# Designing a minibinder for a putative 2Fe-2S ferredoxin

The target is a putative 2Fe-2S ferredoxin from Bacilli, possibly one domain of the full protein. Its site spans helices, a strand and several loops, including the N-terminal stretch. The binder has 88 residues and three helices.

Target sequence: MSVTTWNLNGTKHHVLICNGSSCMRKGGEEATQAIRNKVAELNLDEAVHTTRTCNGRCKDAPVAIVYPSGDWYKQVTEKVAHRIVEEHLAGGCSLKESLIYEYDQKGFVSPENSDSIEGIDKVKSNA

Starting binder: GPESIEEIYRRHAEEARARLAILREESRRAEEAEEEAQTEDEMVKMAGQDAAWDTAKDVKRQHPGVSLEEAKRLWKEAAESFKRLLRQ

Backbone model:
């Protein structure tokens, strides 16, 4: 069986869209479709690679993660999905109000005044 | 040489069936582990949309004379076609 393998040279962004069961029940497939539809509309299909992931932030669903910026987006409705593609992927500017996490040299950071759910601690929780 | 559009569709249908089988096994394991499992409808939607997206990219890559509007129409129609095929 032949398996499609894409050459990703020249790709500017990789978008990982949550496909876990909680995300799918909260509109994850619709977010995937909205992102892909806007990518196609703006002819960004060579610059943007989209894949599915399960990312452990299901209460923020639908979640989309953008590489290389390291931005994690929450509650990705159709409108948010379109803005991610237009403003971030085409325009270079993250949607600050839609972020769970950003990335800097020290790692993942939550934006100030974020209303995102903190989540369960990996190290101290129920260990 | 480039594949015909029908050959591209057939290949991605085969890949979609293989992907769906993997998703079904993952769902079965999640149920056995008493974890949240994906439904058949969710799995078919994911496999079908992925196949349609990959098909559209393949058609555009192998058949650059296909207009942008035609490619967009093929992408939308393919998503429904793959979902129907995967449901039997």
């Amino acid at each position: 069986m032949s398996v499609t393998t894409w050459n990703l040279n020249g790709t500017k962004h990789h978008v990982l869209i949550c496909n876990g069961s909680s995300c799918m029940r909260k509109g994850g497939e619709e977010a995937t479709q909205a992102i892909r539809n806007k990518v196609a509309e703006l002819n960004l299909d060579e610059a943007v690679h989209t894949t599915r992931t399960c990312n452990g932030r299901c209460k923020d669903a639908p979640v989309a993660i953008v590489y290389p910026s390291g931005d994690w987006y929450k509650q990705v409705t159709e409108k948010v999905a379109h803005r991610i593609v237009e403003e971030h992927l085409a325009g270079g500017c993250s949607l600050k109000e839609s972020l769970i996490y950003e990335y800097d040299q020290k790692g993942f950071v939550s934006p100030e005044n974020s209303d995102s759910i903190e989540g369960i601690d990996k190290v101290k929780s129920n260990a | 040489g480039p594949e015909s559009i029908e050959e591209i569709y057939r290949r991605h249908a085969e890949e979609a069936r293989a992907r769906l089988a993997i998703l079904r096994e993952e769902s079965r394991r999640a149920e056995e582990a008493e974890e949240e499992a994906q439904t058949e409808d969710e799995m078919v939607k994911m496999a079908g949309q992925d196949a349609a997206w990959d098909t559209a990219k393949d058609v555009k890559r192998q058949h650059p004379g296909v207009s942008l509007e035609e490619a967009k129409r093929l992408w939308k129609e393919a998503a429904e076609s793959f979902k129907r095929l995967l449901r039997q």

Every structure and binding effect described here is computed, not measured. Mutations are always in the binder, and each mutant is compared with its parent, the best design up to that point.

## The target's N-terminus and the binder's loop

Mutant 1. Binder Glu15, in helix 1, hydrogen-bonds to target Thr4. Would p.Glu15Lys likely compromise the binder's hold?

Prediction: Yes, it likely would. Lys15 only grazes target Thr4, and binder Asp58 loses contact with target Trp6. Lysine cannot accept a hydrogen bond as glutamate does, which may contribute.

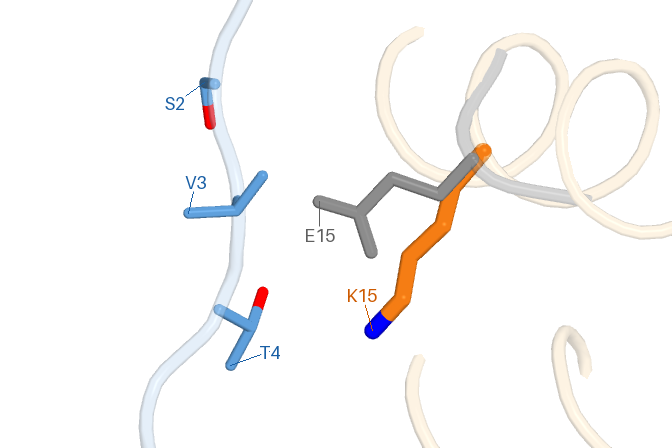
p.Glu15Lys beside target Ser2, Val3 and Thr4, with the old side chain gray, the new one orange and the target's residues blue. Only one of the repeated predictions is pictured each time, with dashes for its possible hydrogen bonds; only those that persist from model to model count as bonds in the text.

Mutant 2. In helix 2, binder Glu42 touches target Met24 and forms a salt bridge with Arg25. In helix 3, binder Leu68 meets target Asn43, and binder Lys72 skims target Ala40 and Glu41. Do p.Glu42Val, p.Leu68His and p.Lys72Asn favour binding or disfavour it?

Prediction: They strongly disfavour it. No reliable bound arrangement emerges. Valine's short, branched side chain may suit position 42 poorly, but the mutations' effects cannot be separated.

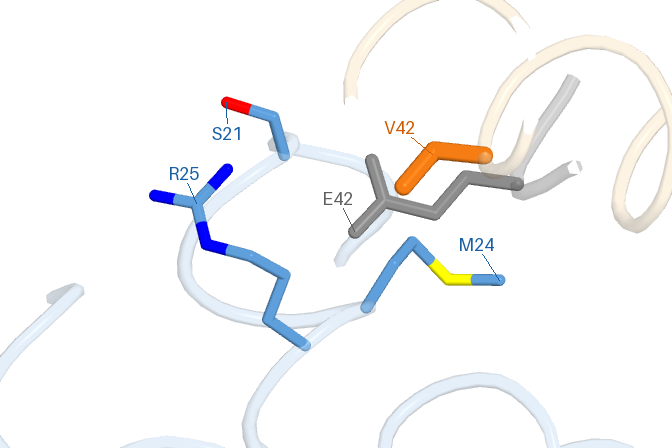
p.Glu42Val near target Ser21, Met24 and Arg25.

Mutant 3. In the binder's loop, Ala37 hydrogen-bonds through the backbone to target Arg25, while binder Gln38 bonds to target Asn19's backbone and touches Ser21. Binder Lys45, in helix 2, brushes target Glu29. Do p.Ala37Ser, p.Gln38Lys and p.Lys45Arg weaken binding?

Prediction: No, they strengthen it, and this mutant becomes the parent. Ser37 and Lys38 retain the earlier contacts, and Lys38 adds a backbone hydrogen bond to target Ser21. Arg45 lies against target Glu29 and forms a salt bridge with Glu30. Arginine plausibly suits this acidic patch, though no mutation earns individual credit.

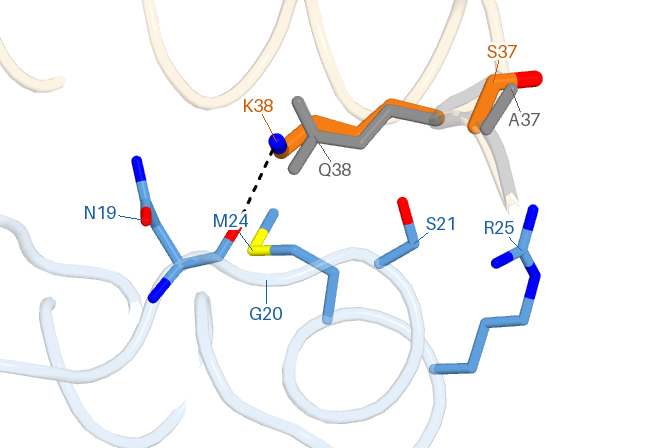
p.Gln38Lys and p.Ala37Ser with target Asn19, Gly20, Ser21, Met24 and Arg25.

## Helix 2 and the neighbouring helix 1

Mutant 4. In helix 1, binder Glu14 has no lasting target contact and Ala18 touches target Met1. Binder Met46, in helix 2, nestles among target Asn19, Met24 and Arg52. True or false: p.Glu14Phe, p.Ala18Met and p.Met46Trp would favour binding.

Prediction: False; they would greatly disfavour it. The binder cannot be placed with confidence. A rigid indole may not fit where flexible methionine does, although the other mutations could contribute.

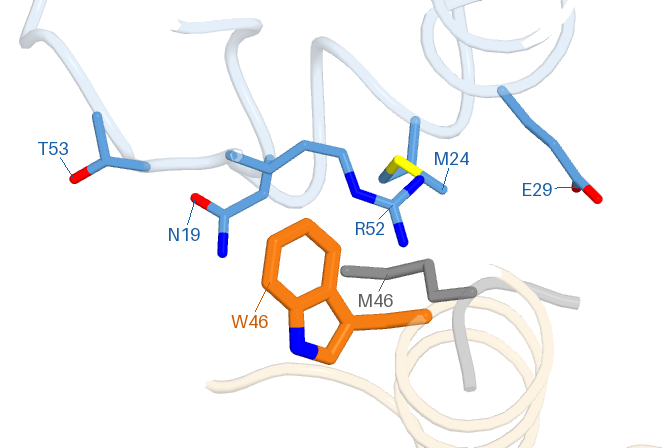
p.Met46Trp among target Asn19, Met24, Glu29, Arg52 and Thr53.

Mutant 5. Along helix 2, binder Glu42 touches target Met24. Binder Gln49 hydrogen-bonds to target Glu29 and contacts Thr32 and Gln33, and binder Asp54 bonds to and rests against target Trp6. Would p.Glu42Tyr, p.Gln49Arg and p.Asp54Val likely compromise the hold?

Prediction: Yes, probably severely. The model gives no dependable complex. Added bulk at 42 and 49 could crowd the interface, but the cause is unresolved.

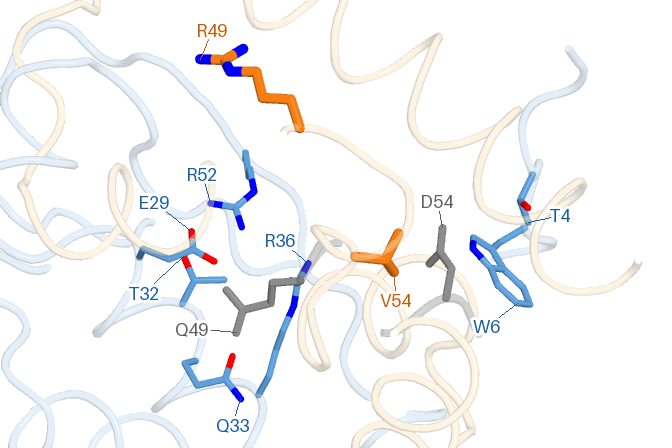
p.Gln49Arg and p.Asp54Val, laid onto the parent's pose, near target Trp6, Glu29, Thr32 and Gln33.

Mutant 6. Binder Glu15 touches target Val3 and hydrogen-bonds to Thr4, binder Arg17 grazes target Met1, and binder Asp54 bonds to target Trp6. Do p.Glu15Met, p.Arg17Phe and p.Asp54Ala favour binding or disfavour it?

Prediction: They disfavour it heavily. Met15 only skims target Ser2, Phe17 finds no steady partner, and Ala54 touches target Trp6 without bonding. Binder Gln49 also loses its bond to target Glu29, and binder Trp53 its contact with target Asp45. Removing several polar groups at once may loosen the fit.

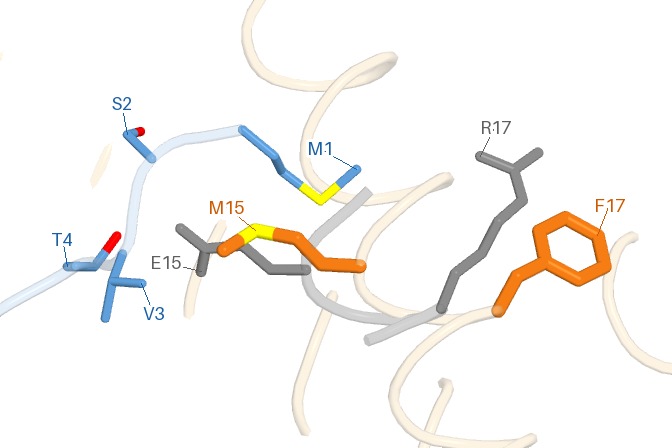
p.Glu15Met and p.Arg17Phe beside target Met1, Ser2, Val3 and Thr4.

Mutant 7. Binder Trp53, in helix 2, spreads across target Arg36, Val39, Ala40 and Asp45. Does p.Trp53Tyr weaken binding?

Prediction: Yes, it does. Tyr53 reaches only target Arg36, and the binder loses contacts elsewhere with target Val3, Ser21 and Glu29. The smaller ring apparently cannot cover this partly hydrophobic surface.

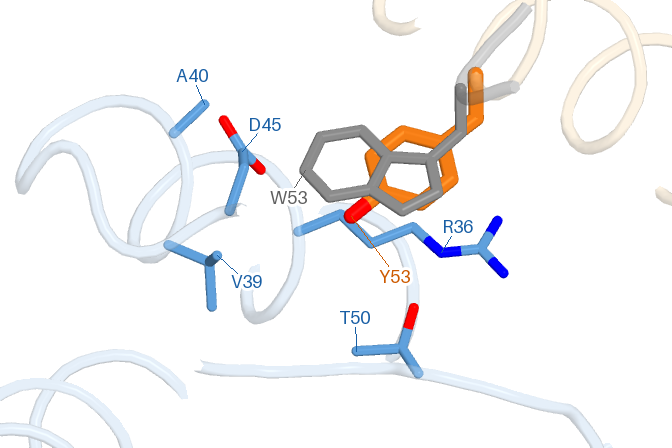
p.Trp53Tyr with target Arg36, Val39, Ala40, Asp45 and Thr50.

## The loop and the middle of helix 2

Mutant 8. Binder Glu25, in helix 1, has no regular target partner. Binder Lys38 hydrogen-bonds to target Asn19 and Ser21, while binder Lys60, in helix 2, bonds to target Asn43 and pairs with Asp45. True or false: p.Glu25Ala, p.Lys38Phe and p.Lys60Arg would favour binding.

Prediction: False; they would disfavour it. Ala25 stays unengaged. Phe38 covers target Asn19, Gly20, Ser21 and Met24 without hydrogen bonds, and Arg60 keeps only the salt bridge. Binder Arg11 gains a bond to target Thr4, but helix 2 loses interactions. Extra packing at 38 may not repay the lost polar bonds.

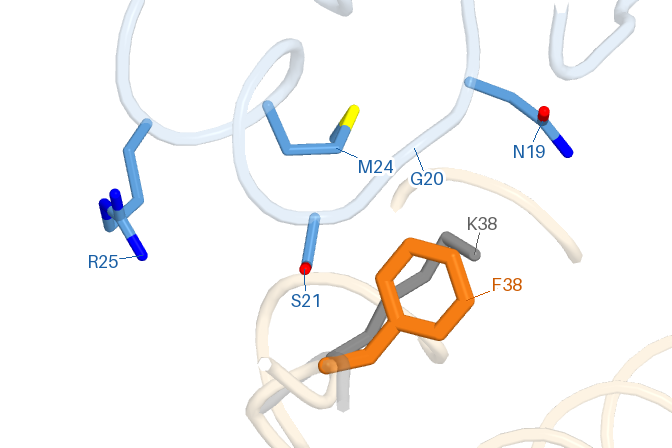
p.Lys38Phe with target Asn19, Gly20, Ser21, Met24 and Arg25.

Mutant 9. Binder Glu36, in the loop, touches target Ser21, hydrogen-bonds to Ser22 and pairs with Arg25. Binder Glu42 and Met46 both meet target Met24, with Met46 also reaching target Asn19 and Arg52. Would p.Glu36Gln, p.Glu42Asp and p.Met46Asp likely compromise the hold?

Prediction: Yes, very likely and by a lot. No trustworthy binding geometry results. Possible causes include neutralising position 36 and placing short, charged side chains against a methionine.

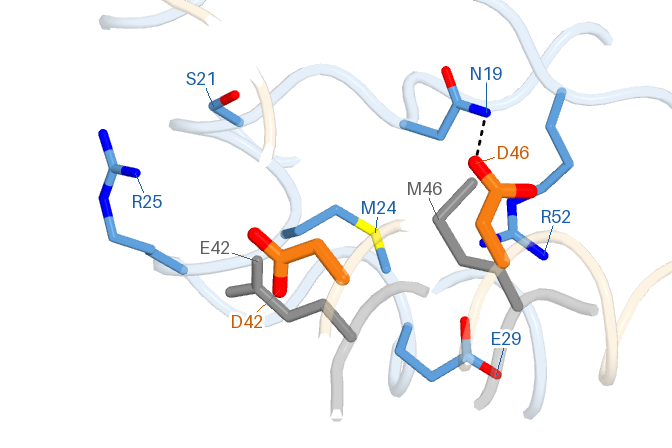
p.Met46Asp and p.Glu42Asp near target Asn19, Met24, Arg25 and Arg52.

Mutant 10. Binder Ser37 makes a backbone hydrogen bond to target Arg25. Does p.Ser37Ala favour binding or disfavour it?

Prediction: It strongly disfavours it in this parent. Ala37 merely brushes target Ser21, and binder Lys60 loses its bond to target Asn43. The loop may shift, but the contacts hardly explain so large an effect, since the starting design makes the same backbone bond with alanine.

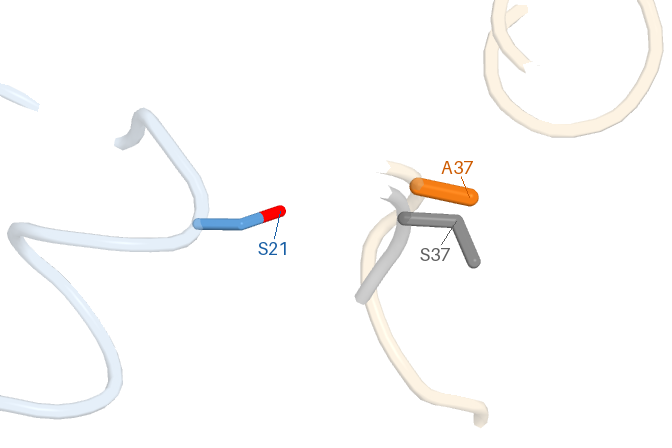
p.Ser37Ala beside target Ser21.

Mutant 11. Binder Asp50, in helix 2, forms salt bridges with target Arg36 and Arg52. Binder Trp53 covers target Arg36, Val39, Ala40 and Asp45, and binder Asp54 bonds to target Trp6. Do p.Asp50Arg, p.Trp53Tyr and p.Asp54Phe weaken binding?

Prediction: Yes, drastically. The binder's placement becomes uncertain. Arg50 would face like charges, probably compounding the cost already predicted for Tyr53 alone.

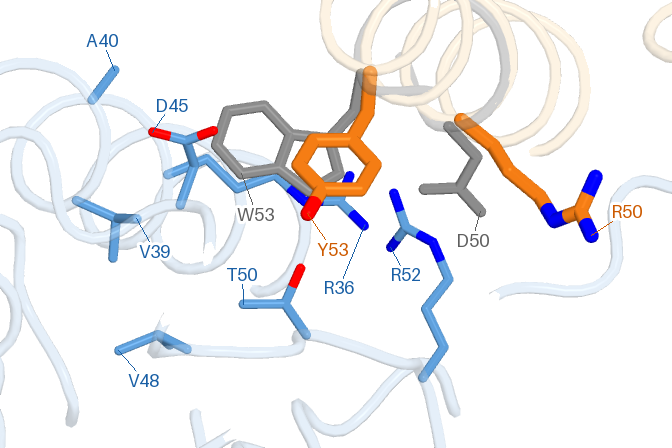
p.Trp53Tyr and p.Asp50Arg, laid onto the parent's pose, near target Arg36, Val39, Ala40 and Arg52.

Mutant 12. Binder Glu42 touches target Met24, binder Arg45 engages target Glu29 and Glu30, and binder Gln49 bonds to target Glu29. True or false: p.Glu42Pro, p.Arg45Glu and p.Gln49Lys would favour binding.

Prediction: False; they would sharply disfavour it. No convincing complex is modelled. Proline may distort helix 2, and Glu45 could repel the target's glutamates.

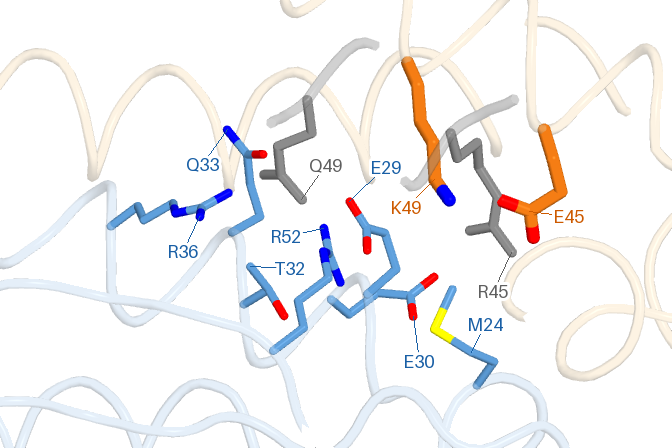
p.Gln49Lys and p.Arg45Glu, laid onto the parent's pose, near target Glu29, Glu30, Thr32 and Gln33.

Mutant 13. Binder Glu36 engages target Ser21, Ser22 and Arg25, binder Ser37 bonds to target Arg25, and binder Gln49 bonds to target Glu29. Would p.Glu36Ala, p.Ser37Asp and p.Gln49Asp likely compromise the hold?

Prediction: Yes, probably badly. The model settles on no credible docking. Ala36 cannot form a salt bridge and Asp49 would put an acid beside target Glu29; either could matter.

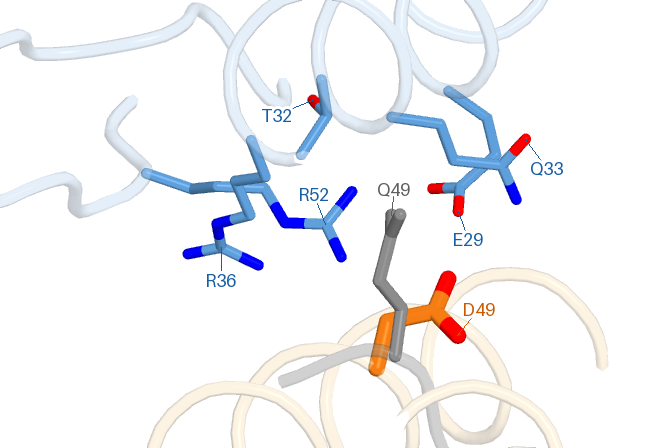
p.Gln49Asp near target Glu29, Thr32, Gln33, Arg36 and Arg52.

## The flanks of the interface

Mutant 14. Binder Glu42 touches target Met24, binder Arg45 engages target Glu29 and Glu30, and binder Asp58, in helix 2, rests against target Trp6. Do p.Glu42Gln, p.Arg45Asn and p.Asp58Glu favour binding or disfavour it?

Prediction: Neither, it seems, so the parent stays. Gln42 skims target Met24 and Arg25, Asn45 touches only target Glu29, and Glu58 still meets target Trp6. Binder Gln49 and Asp54 lose their hydrogen bonds, but a new salt bridge from binder Arg61 to target Glu46 may compensate.

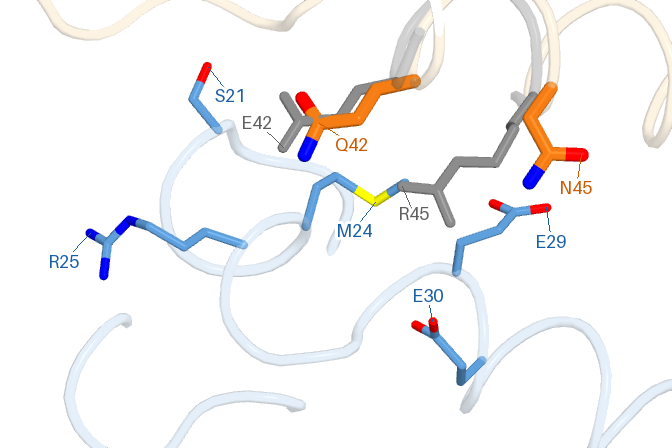
p.Glu42Gln and p.Arg45Asn with target Met24, Arg25, Glu29 and Glu30.

Mutant 15. Binder Glu14 has no lasting partner, binder Asp58 touches target Trp6, and binder Lys60 engages target Asn43 and Asp45. Do p.Glu14Arg, p.Asp58Glu and p.Lys60Arg weaken binding?

Prediction: No, binding looks unaffected, and the parent is kept. Arg14 remains unengaged, Glu58 meets target Trp6, and Arg60 only grazes target Asp45. Binder Arg61 now bonds to target Asn7's backbone and pairs with Glu46, perhaps offsetting lost interactions with target Val3, Trp6 and Glu29.

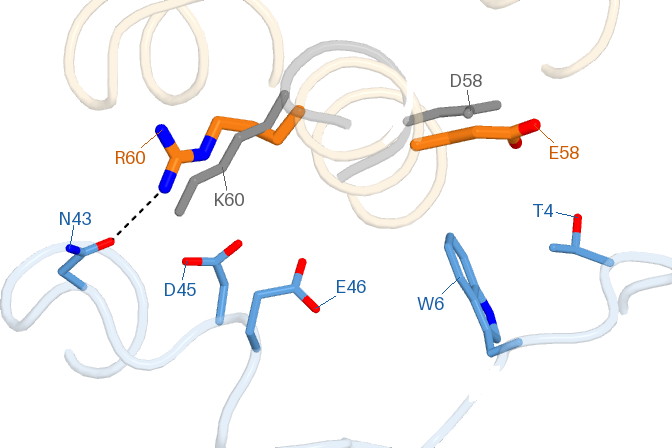
p.Lys60Arg and p.Asp58Glu with target Trp6, Asn43, Asp45 and Glu46.

Mutant 16. Binder Ala18 touches target Met1, binder Ser37 bonds to target Arg25, and binder Asp58 meets target Trp6. True or false: p.Ala18Arg, p.Ser37Ala and p.Asp58Glu would favour binding.

Prediction: True, and this mutant becomes the parent. Arg18 lies against target Met1, Ala37 brushes target Ser21 and Arg25, and Glu58 skims target Trp6. Binder Arg61 again pairs with target Glu46, while binder Glu15 and Asp54 each lose a hydrogen bond. The contacts do not explain the gain. Since p.Ser37Ala alone is predicted to be costly, its effect apparently depends on context.

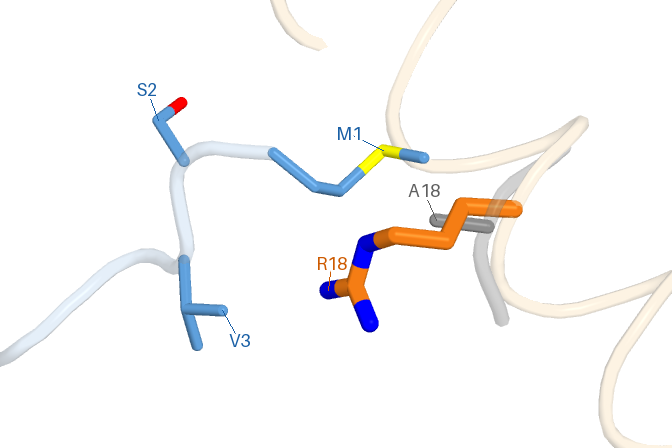
p.Ala18Arg beside target Met1, Ser2 and Val3.

Mutant 17. Binder Arg45 lies against target Glu29 and forms a salt bridge with Glu30. Would p.Arg45Leu likely compromise the hold?

Prediction: Yes, it likely would. Leu45 touches target Glu29 without the salt bridge, and binder Arg61 loses target Trp6 and Glu46. Because Asn45 also lacks the bridge yet is tolerated in mutant 14, the problem may be a hydrophobic side chain beside acids.

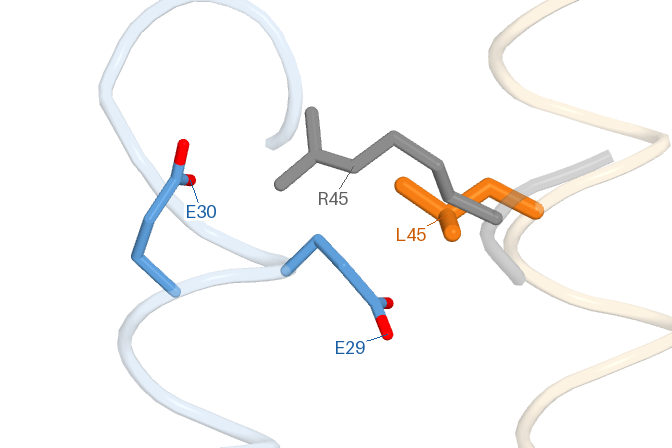
p.Arg45Leu beside target Glu29 and Glu30.

Mutant 18. Binder Ala56, in helix 2, makes no consistent target contact. Does p.Ala56Phe favour binding or disfavour it?

Prediction: It favours it, and the mutation is kept. Phe56 reaches target Ala40 and Asp45, probably extending the surface that binder Trp53 buries. That apparently outweighs lost interactions with target Met1, Ser22 and Trp6.

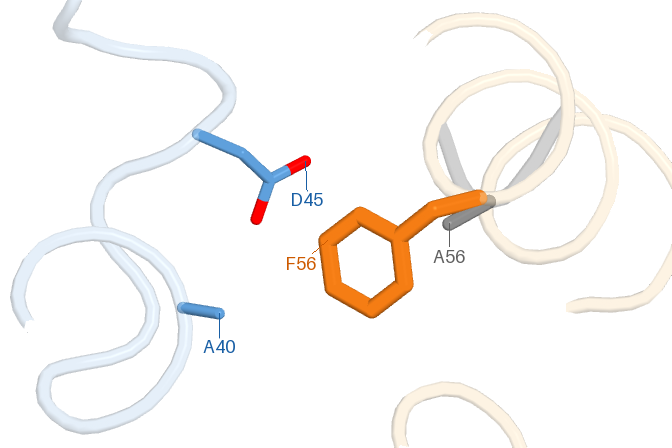
p.Ala56Phe beside target Ala40 and Asp45.

## What this target asks of a binder

Mutant 18 is the best design overall, with a confidently modelled interface and far better predicted binding than the start. It carries p.Ala18Arg, p.Gln38Lys, p.Lys45Arg, p.Ala56Phe and p.Asp58Glu; position 37 is alanine again.

Final binder: GPESIEEIYRRHAEEARRRLAILREESRRAEEAEEEAKTEDEMVRMAGQDAAWDTFKEVKRQHPGVSLEEAKRLWKEAAESFKRLLRQ

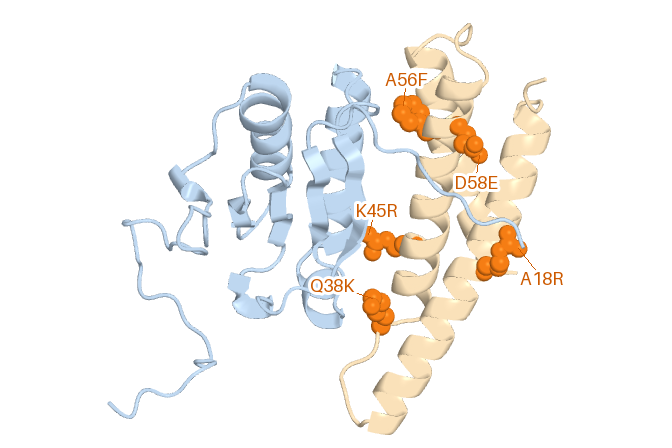
The whole final complex, with the target pale blue, the binder pale orange and side chains that differ from the start as orange spheres.

The predictions favour large aromatics on helix 2: binder Trp53 and Phe56 over the patch around target Ala40 and Asp45. They also favour a polar residue at binder position 45, such as arginine, facing target Glu29 and Glu30. Single mutations support these preferences.

Other preferences rest on modelled contacts and combined mutations. Binder Asp50 complements target Arg36 and Arg52, and binder Glu36 and Glu42 complement target Arg25, though glutamine seems tolerable at 42. Flexible binder Met46 suits target Met24, and neutral, polar binder Gln49 suits target Glu29. Binder Lys38 hydrogen-bonds to target Asn19 and Ser21, and binder Lys60 pairs with target Asp45. At the edges, binder positions 54, 57 and 58 meet target Trp6, while binder Leu68, Trp75 and Lys76 add contacts from helix 3.

The predictions disfavour tyrosine at binder position 53, leucine at 45 and lysine at 15, and they make position 37 dependent on context. With less certainty, they argue against like charges facing the target's arginines or glutamates, proline in helix 2, a bulky or charged residue at 46, and hydrophobic replacements for binder Asp54.